# Design review: an antibody Fv against the lysosomal-trafficking regulator PH domain

The target was the BEACH-type PH domain of mouse lysosomal-trafficking regulator. Its site combined a strand surface bearing hydrophobic and charged side chains, the N-terminal segment, and an acidic loop leading into a helix.

Target sequence: AASESIRVNRRCISVAPSRETAGELLLGKCGMYFVEDNASDAVESSSLQGELEPASFSWTYEEIKEVHRRWWQLRDNAVEIFLTNGRTLLLAFDNNKVRDDVYQSIL

Starting Fv: VH: QVQLVQSGAEVKKPGASVKVSCKASGYTDTSRRLNWVRQAPGQGLEWMGWIYRSILLADYAQKVQGRVTMTADTSTSTAYMDLRSLRSDDTAVYYCARTQSYGYVPVIGVWGQGTTVTVSS VL: DIVMTQTPLSLSVTPGQPASISCKSSQSRLDLYTYTDSYWYLQKPGQPPQLLIYEDSNRFSGVPDRFSGSGSGTDFTLKISRVEAEDVGIYYCMQYTRTKYTFGQGTKVEIK

Structure prediction before any mutation:
């Protein structure tokens, strides 16, 4: 596998209108990754399955248009990332200290 | 319940390479980090690195950076740790260990049985 | 590089008595963007390590309540209120700083 030095690794919730998805945010040298959790219970896969791939999303720092601190569910614990392709991501962290660490690390 | 089953013991000469395998059974969750930790005889635990198998991204401890490659084959639910340019001080039991979530906290909670690697001339 | 220093390195305890293990991180100061979590593991003879405490003070599932963790910043403590024969083994603290894990050197706990 390719090696990349990861600067920050934090668990968070990706918030979308239709669902909330737990996962990990990874900040590398050149880009960022959000890796969704899968169900942790053992689930027997069918013989036709490929690997169960969790949704993952990656982008480079150059693809970030804006980054803002946000409140989510009455907590000051979120970051909203606007990408140049028009996508947005709202990521909620455990508390404001973890969120601020991530926010400063993206800047 | 996930179990991690590792390949058998290896005896190697200095300068050789070793590739230890770690197969997940009962369930595969590639979204979690898989860690490699080693333990020299009579010594403590030493973290070597981790791999996110789902995106094939790895990060290594500084002491082994440049000599180690961590890979995965998701079709067989097997991860590999390849350690090159072996030295006698690489003699250790090598564990794979899976991170799992506990709320917002990732913990290393599932460990393989260990693989003994002996490097001797 | 972070060094985790455990004291004592060896502990001989009469059954039913308390035990206390300290762990200190060499990291001299945490700033806002350097957030750490600490963990405690037990490695029983002939077994891989097993998790006892995560995030400084939380017991992992199935861990008896005689085990407790505490501490903050760079200083962490594991306490066993009443040591039992099954608690024999080597205890490791572990810290996660940025993206790396670092283990302490271990504390061997024996029954007198």
């Amino acid at each position: 596998a390719a090696s990349e030095s990861i600067r920050v690794n934090r668990r968070c919730i990706s918030v979308a209108p239709s669902r909330e998805t737990a996962g990990e945010l990874l900040l590398g040298k050149c880009g960022m990754y959000f890796v969704e959790d899968n169900a942790s219970d053992a689930v027997e896969s069918s013989s036709l399955q490929g690997e169960l791939e969790p949704a993952s999303f990656s982008w480079t720092y150059e693809e970030i248009k804006e980054v803002h601190r946000r409140w989510w569910q009455l907590r000051d614990n979120a970051v909203e990332i606007f990408l140049t392709n028009g996508r947005t991501l709202l990521l909620a962290f455990d508390n404001n200290k973890v969120r601020d660490d991530v926010y400063q690390s993206i800047l | 319940q996930v179990q991690l089953v590792q390949s058998g013991a290896e005896v190697k000469k200095p300068g050789a390479s070793v590739k230890v395998s770690c197969k997940a059974s009962g369930y595969t969750d590639t979204s979690r980090r898989l860690n490699w930790v080693r333990q020299a005889p009579g010594q403590g635990l030493e973290w070597m690195g981790w791999i996110y198998r789902s995106i094939l991204l790895a990060d290594y401890a500084q002491k082994v950076q440049g000599r180690v490659t961590m890979t995965a084959d998701t079709s067989t639910s097997t991860a590999y740790m390849d350690l090159r340019s072996l030295r006698s001080d690489d003699t250790a039991v090598y564990y794979c260990a899976r991170t799992q979530s506990y709320g917002y906290v990732p913990v290393i909670g599932v460990w393989g049985q260990g693989t003994t690697v002996t490097v001797s001339s | 590089d972070i060094v985790m220093t455990q004291t004592p390195l060896s502990l001989s305890v009469t059954p039913g008595q308390p035990a206390s293990i300290s762990c200190k991180s060499s990291q001299s100061r945490l700033d806002l963007y350097t957030y750490t979590d600490s963990y405690w593991y037990l490695q029983k003879p002939g077994q891989p390590p097993q998790l006892l405490i995560y995030e400084d003070s939380n017991r992992f599932s199935g861990v008896p309540d005689r085990f407790s963790g505490s501490g903050s910043g760079t200083d962490f403590t594991l306490k066993i209120s009443r040591v039992e024969a099954e608690d024999v083994g080597i205890y490791y603290c572990m810290q996660y700083t940025r993206t790396k894990y670092t283990f302490g050197q271990g504390t061997k706990v024996e029954i007198k």

Structures and effects on binding were all computed with a model, not measured. Numbering is sequential along each chain, and binder residues are marked VH or VL.

Initially, VH CDR2 paired with the backbone of target Ala2 and covered target Ile6, Leu26, Tyr33 and Val35, while VH Arg32 and Arg33 met acidic residues. Each trial was compared with the parent sequence, the best design at that point.

## 1. VH Arg33 to Gln

VH Arg33, which formed a salt bridge with target Glu24, was changed to Gln. Introducing this replacement left predicted affinity about the same, and the parent sequence stayed. The Gln only grazed target Asn9. The Fv shifted, bringing VH Thr28 and Asp29 to target Asp41 and Asn38, which may have offset the lost bridge.

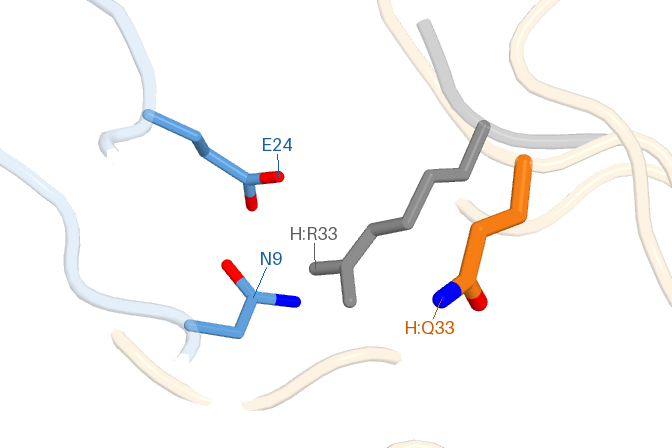
VH Arg33 to Gln, with the old side chain gray, the new one orange, and target Asn9 and Glu24 blue. Each close-up shows one of several predicted models, with close polar atoms joined by dashes; the text follows the consensus of the predictions, so the two can differ.

## 2. VL Tyr96 to His

VL Tyr96, in light contact with target Asn9 and Arg10, became His. In its presence, modelled binding appeared diminished, and the replacement was dropped. No reliable pose emerged, so contacts could not explain the loss.

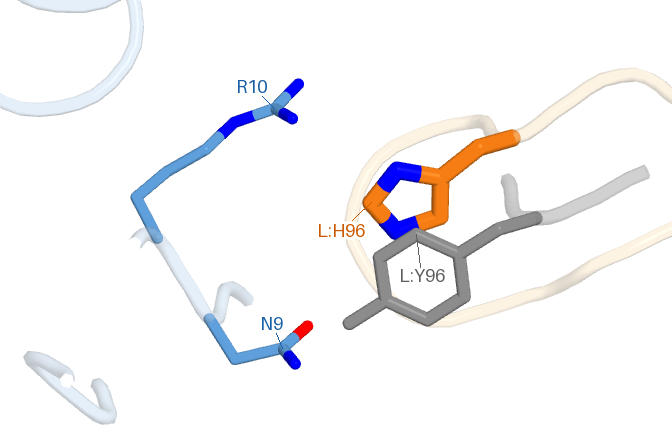
VL Tyr96 to His, with target Asn9 and Arg10.

## 3. VH Gly103 to Trp

Trp replaced VH Gly103, whose backbone hydrogen-bonded to target Arg11. After this replacement, expected affinity was level with the parent sequence, which was retained. The Trp only brushed target Arg11, so its ring probably buried little surface. In a shifted pose, VH Arg32 lost its salt bridge to target Asp37, while VH Asp29 and Ser31 gained hydrogen bonds to the acidic loop's backbone.

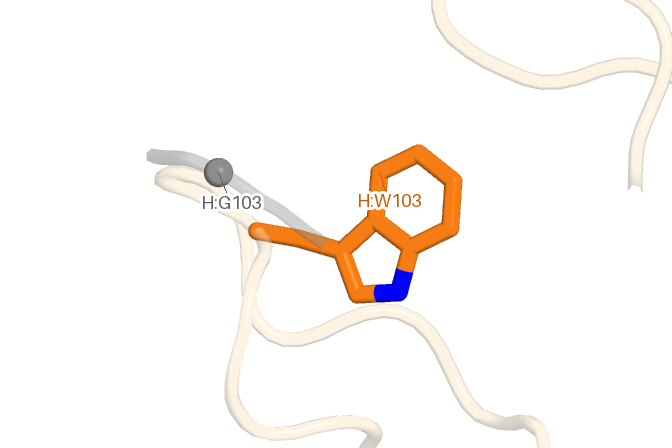
VH Gly103 to Trp, with the old binder laid onto the new pose.

## 4. VH Tyr27 to Arg, VH Ser31 to Arg, VL Tyr35 to Asp

Arg replaced both VH Tyr27, which lay against target Asp41 and Val43, and VH Ser31, against target Pro54. Asp replaced VL Tyr35, which contacted target Arg10 and Val98. Introducing the three left computed affinity essentially unchanged, and none was kept.

VH Arg27 reached target Ser47 through Gln49, and VH Arg31 formed a salt bridge with target Glu51. VL Asp35 hydrogen-bonded to target Asn95 but sat near target Asp94. That repulsion, with contacts lost as the pose shifted, may have cancelled the gains.

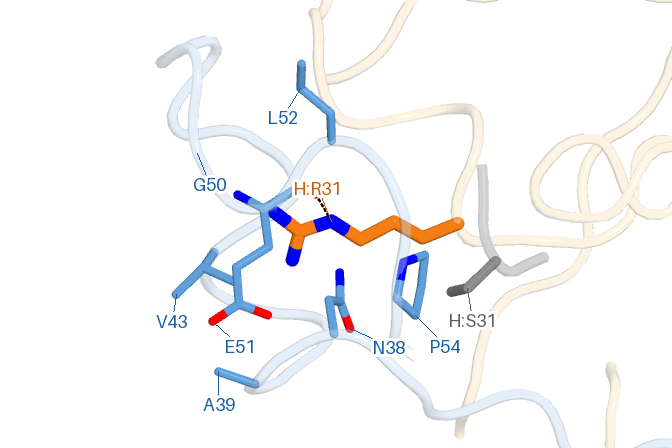
VH Ser31 to Arg, with target residues including Asn38, Glu51 and Pro54.

## 5. VH Ser31 to Asn, VH Tyr102 to Ile, VL Tyr33 to Asp

VH Ser31, against target Pro54, became Asn; VH Tyr102, without a stable contact, became Ile; and VL Tyr33, grazing target Asp101, became Asp. With these present, predicted binding appeared enhanced, and this design became the parent sequence.

VH Asn31 hydrogen-bonded to the backbone of target Glu36, while the other two made no lasting contact. An amide suits exposed loop backbone and may have helped, but no replacement's share was isolated.

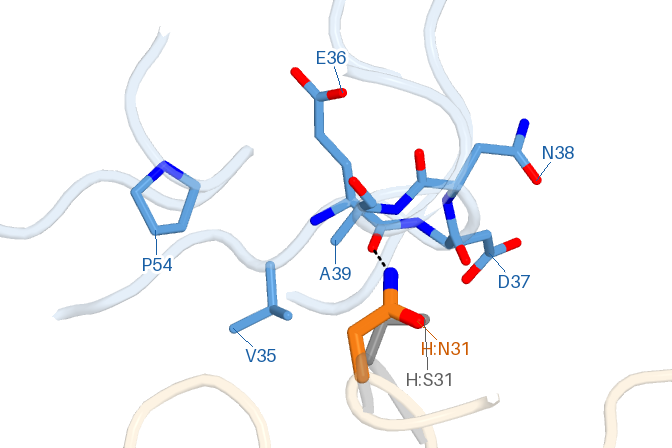
VH Ser31 to Asn, with target Val35 through Ala39 and Pro54.

## 6. VH Asp59 to Ala

VH Asp59, lightly touching target Glu4 and Ile6, became Ala. After this replacement, the binder showed a predicted gain in affinity, and the Ala was carried forward.

The Ala only skimmed target Ser3. The pose shifted, with VH Tyr52 gaining a hydrogen bond to target Ser56 and VH Asn31 losing its bond to target Glu36. Removing a carboxylate near target Glu4 plausibly eased repulsion or the cost of shedding water.

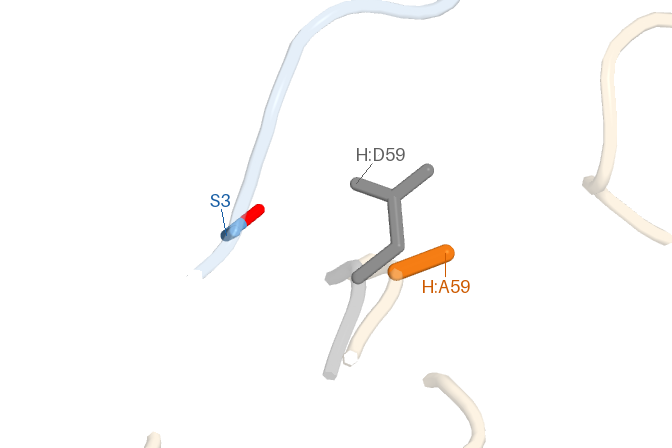
VH Asp59 to Ala beside target Ser3, with the old binder laid onto the new pose.

## 7. VH Thr30 to Ala, Asn31 to Thr, Thr99 to Met

VH Thr30 and Thr99, neither in regular contact, became Ala and Met, and VH Asn31, resting on target Glu36, became Thr. Introducing them made little difference to predicted affinity, and the parent sequence stood. VH Thr31 hydrogen-bonded to target Glu36, and the VH Met99 backbone to target Asn38. Such bonds may merely have replaced bonds to water.

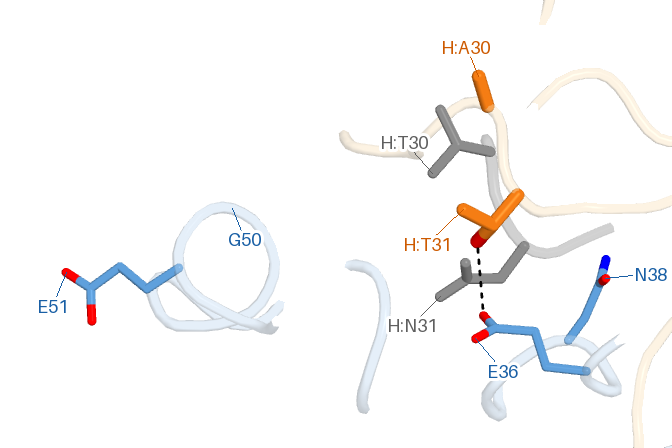
VH Asn31 to Thr and Thr30 to Ala, with target Glu36, Asn38, Gly50 and Glu51.

## 8. VH Leu57 to Ile, VH Pro106 to Ser, VL Tyr96 to His

VH Leu57, against target Tyr33, became Ile; VH Pro106, against target Arg11, became Ser; and VL Tyr96, now hydrogen-bonded to target Glu24, became His. In their presence, modelled binding appeared unaffected, and they were set aside.

In a different pose, VH Ile57 covered target Ile6 and Tyr33, VH Ser106 scarcely reached target Arg11, and VL His96 had no stable partner. Added hydrophobic packing may have balanced the losses.

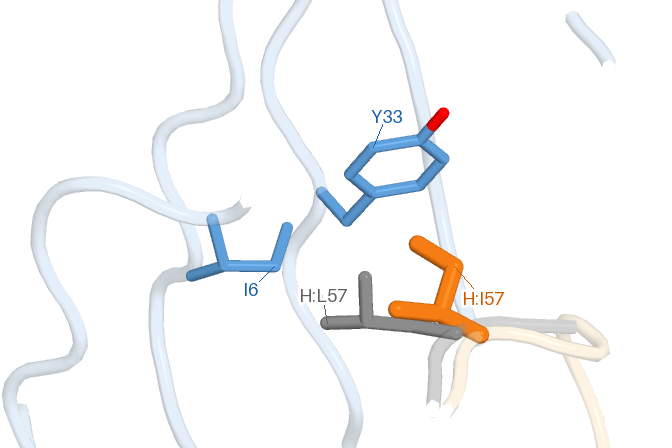
VH Leu57 to Ile with target Ile6 and Tyr33, the old binder overlaid on the new pose.

## 9. VH Tyr27 to Asn, Arg33 to Ser, Ile51 to Trp

VH Tyr27, grazing target Asp41 and Gln49, became Asn; VH Arg33, bridging to target Glu24 near target Arg11, became Ser; and VH Ile51, against target Ala1, became Trp. After these replacements, predicted affinity fell far below that of the parent sequence, which was kept. The Fv could not be placed reliably. The bulky Trp may have disturbed CDR2, but the cause was not isolated.

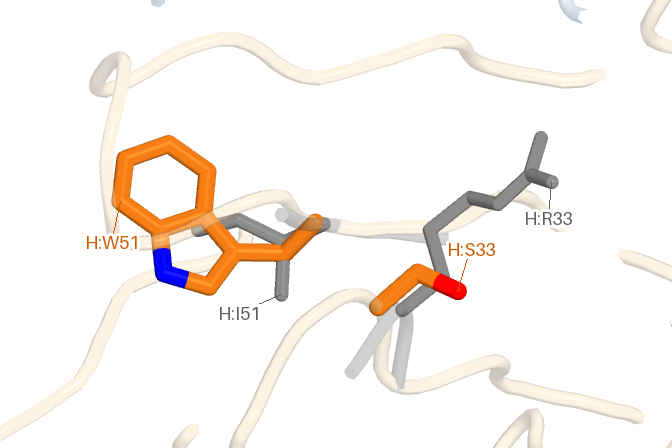
VH Arg33 to Ser and Ile51 to Trp, with the old binder laid onto the new pose.

## 10. VH Ser101 to His

VH Ser101, resting against target Asp37, became His. Introducing it left computed affinity about where it was, and it was not adopted. The His hydrogen-bonded to target Arg11 and Glu24, as suits a ring that can both accept and donate. The pose was different, however, so these bonds probably came in exchange for others.

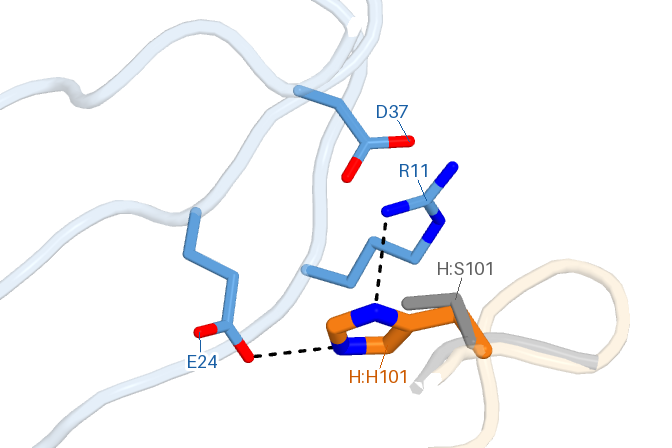
VH Ser101 to His with target Arg11, Glu24 and Asp37, the old binder overlaid on the new pose.

## 11. VL Tyr35 to Gln

Gln replaced VL Tyr35, which lay against target Asn9 and Arg11 and bonded to that Asn through its backbone. With Gln present, predicted binding appeared unaffected, and the parent sequence remained. The Gln hydrogen-bonded to target Asp101. As the pose shifted, VH Asn31 and Arg32 gained bonds to the acidic loop while VH Tyr52 left target Ser56, apparently an even trade.

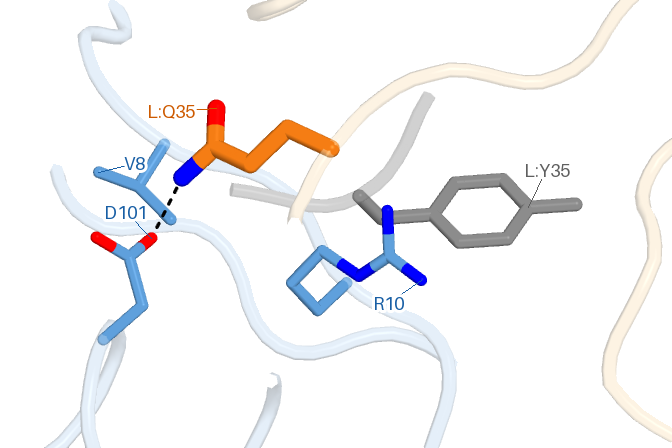
VL Tyr35 to Gln with target Val8, Arg10 and Asp101, the old binder overlaid on the new pose.

## 12. VH Arg33 to Gln, Ile55 to Val, Leu57 to Ile

VH Arg33, paired with target Glu24, became Gln; VH Ile55, against target Tyr33, Ser56 and Phe57, became Val; and VH Leu57, against target Tyr33, became Ile. After these replacements, expected affinity matched the parent sequence, and none was retained.

The Fv sat differently, without that salt bridge, and the shorter VH Val55 only brushed target Val35 and Ser56. VH Ile57 spread across target Ile6, Leu26 and Tyr33, possibly compensating.

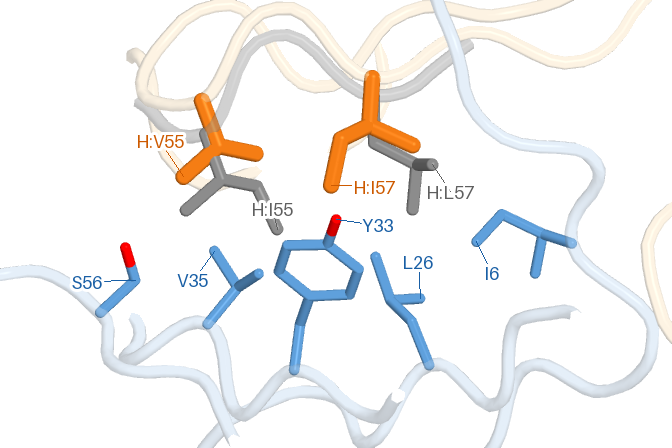
VH Leu57 to Ile and Ile55 to Val with target Ile6, Leu26, Tyr33, Val35 and Ser56, the old binder overlaid on the new pose.

## 13. VH Asn31 to Thr

VH Asn31, against target Glu36, became Thr, this time alone. Introducing it probably decreased predicted affinity, so Asn stayed. The Thr still met target Glu36, but without the hydrogen bond of trial 7. VH Asp29 approached that same acid, and VH Ile55 lost packing on target Tyr33 and Ser56; either change could have been costly.

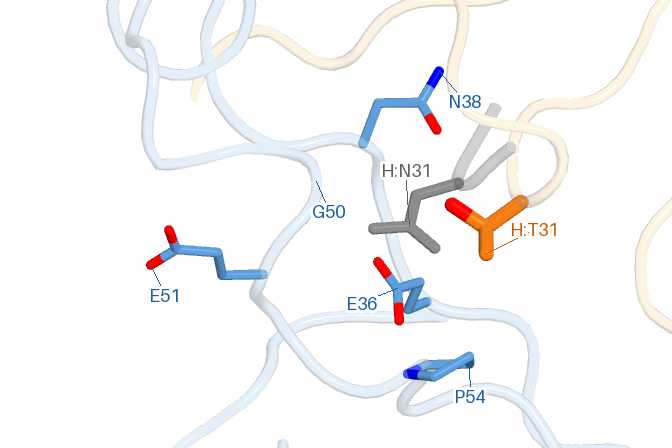
VH Asn31 to Thr, with target Glu36, Asn38, Gly50, Glu51 and Pro54.

## 14. VH Gly103 to Leu

VH Gly103, by now without a stable target contact, became Leu. In its presence, modelled binding appeared greatly enhanced, and this design became the parent sequence.

The Leu only grazed target Asn38, too little to explain the gain. Elsewhere, VH Arg32 gained a salt bridge to target Glu44 and a hydrogen bond to the target Ala39 backbone, and VH Trp50 reached target Leu26, although VL Tyr35 lost its bonds to target Asn9. Leu may have steadied CDR3 in a favorable shape. Trp had brought no gain here, perhaps because of its bulk or the earlier parent sequence.

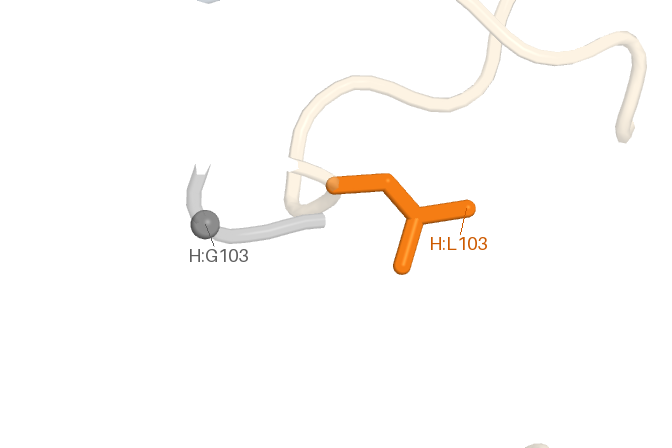
VH Gly103 to Leu, with the old binder laid onto the new pose.

## 15. VH Ile51 to Leu, VL Tyr35 to Ser, VL Tyr96 to His

VH Ile51, against target Ala1, became Leu. VL Tyr35, lying along target Asn9 through Arg11, became Ser, and VL Tyr96 became His; both tyrosines had hydrogen-bonded to target Glu24. After these replacements, predicted affinity was on a par with the parent sequence, which stood.

VH Leu51 scarcely reached target Ala1, and neither VL residue held a contact. In the shifted pose VH Asn31 engaged target Val35 and Glu36, though this hardly explained why the losses cost so little.

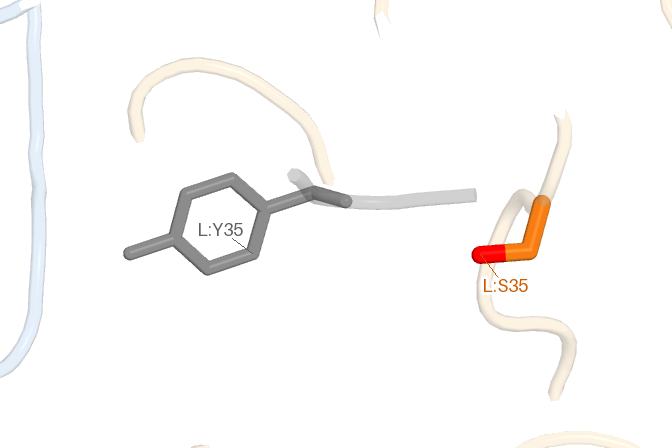
VL Tyr35 to Ser, with the old binder laid onto the new pose.

## The best design and what the target wants

The best design came from trial 14, carrying VH Ser31 to Asn, Asp59 to Ala, Tyr102 to Ile and Gly103 to Leu, plus VL Tyr33 to Asp. It was predicted to bind far better than the start, with moderate confidence in the modelled interface.

Final Fv: VH: QVQLVQSGAEVKKPGASVKVSCKASGYTDTNRRLNWVRQAPGQGLEWMGWIYRSILLAAYAQKVQGRVTMTADTSTSTAYMDLRSLRSDDTAVYYCARTQSILYVPVIGVWGQGTTVTVSS VL: DIVMTQTPLSLSVTPGQPASISCKSSQSRLDLDTYTDSYWYLQKPGQPPQLLIYEDSNRFSGVPDRFSGSGSGTDFTLKISRVEAEDVGIYYCMQYTRTKYTFGQGTKVEIK

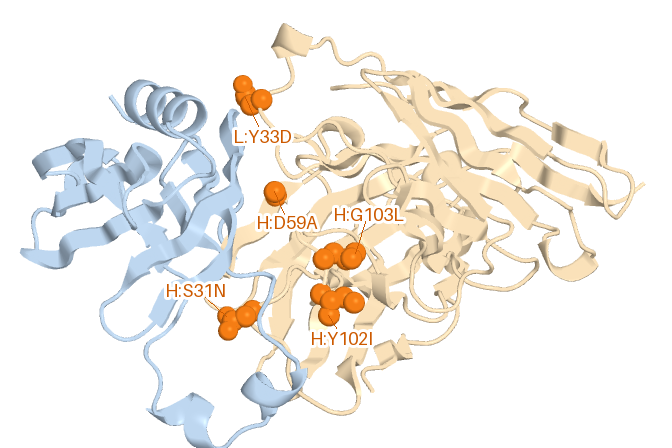
The final complex, with the target pale blue, the binder pale orange and side chains that differ from the start as orange spheres.

The predictions favored a VH CDR2 that paired with the target's N-terminal backbone through VH Leu56 and Ala58. Its aromatic and aliphatic side chains, VH Trp50, Tyr52, Ile55 and Leu57, covered target Leu26, Tyr33, Val35 and Phe57. Complementary charges flanked this patch: VH Arg32, Arg33 and Arg98 faced target Glu24, Asp37, Asp41 and Glu44, and VL Asp33 paired with target Arg10.

The clearest predicted preferences were for small, uncharged Ala at VH 59 and aliphatic Leu at VH 103, although neither made much direct contact. Asn was probably preferable to Thr at VH 31. VH Arg33 and VL Tyr35 could each give way to Gln at little predicted cost.

The predictions argued against Asp at VH 59 and the combination of VH Asn27, Ser33 and Trp51. His at VL 96 was unfavorable alone in the starting design, though tolerated in later combinations. New hydrogen bonds or salt bridges often brought no predicted gain when the pose moved and other contacts were lost.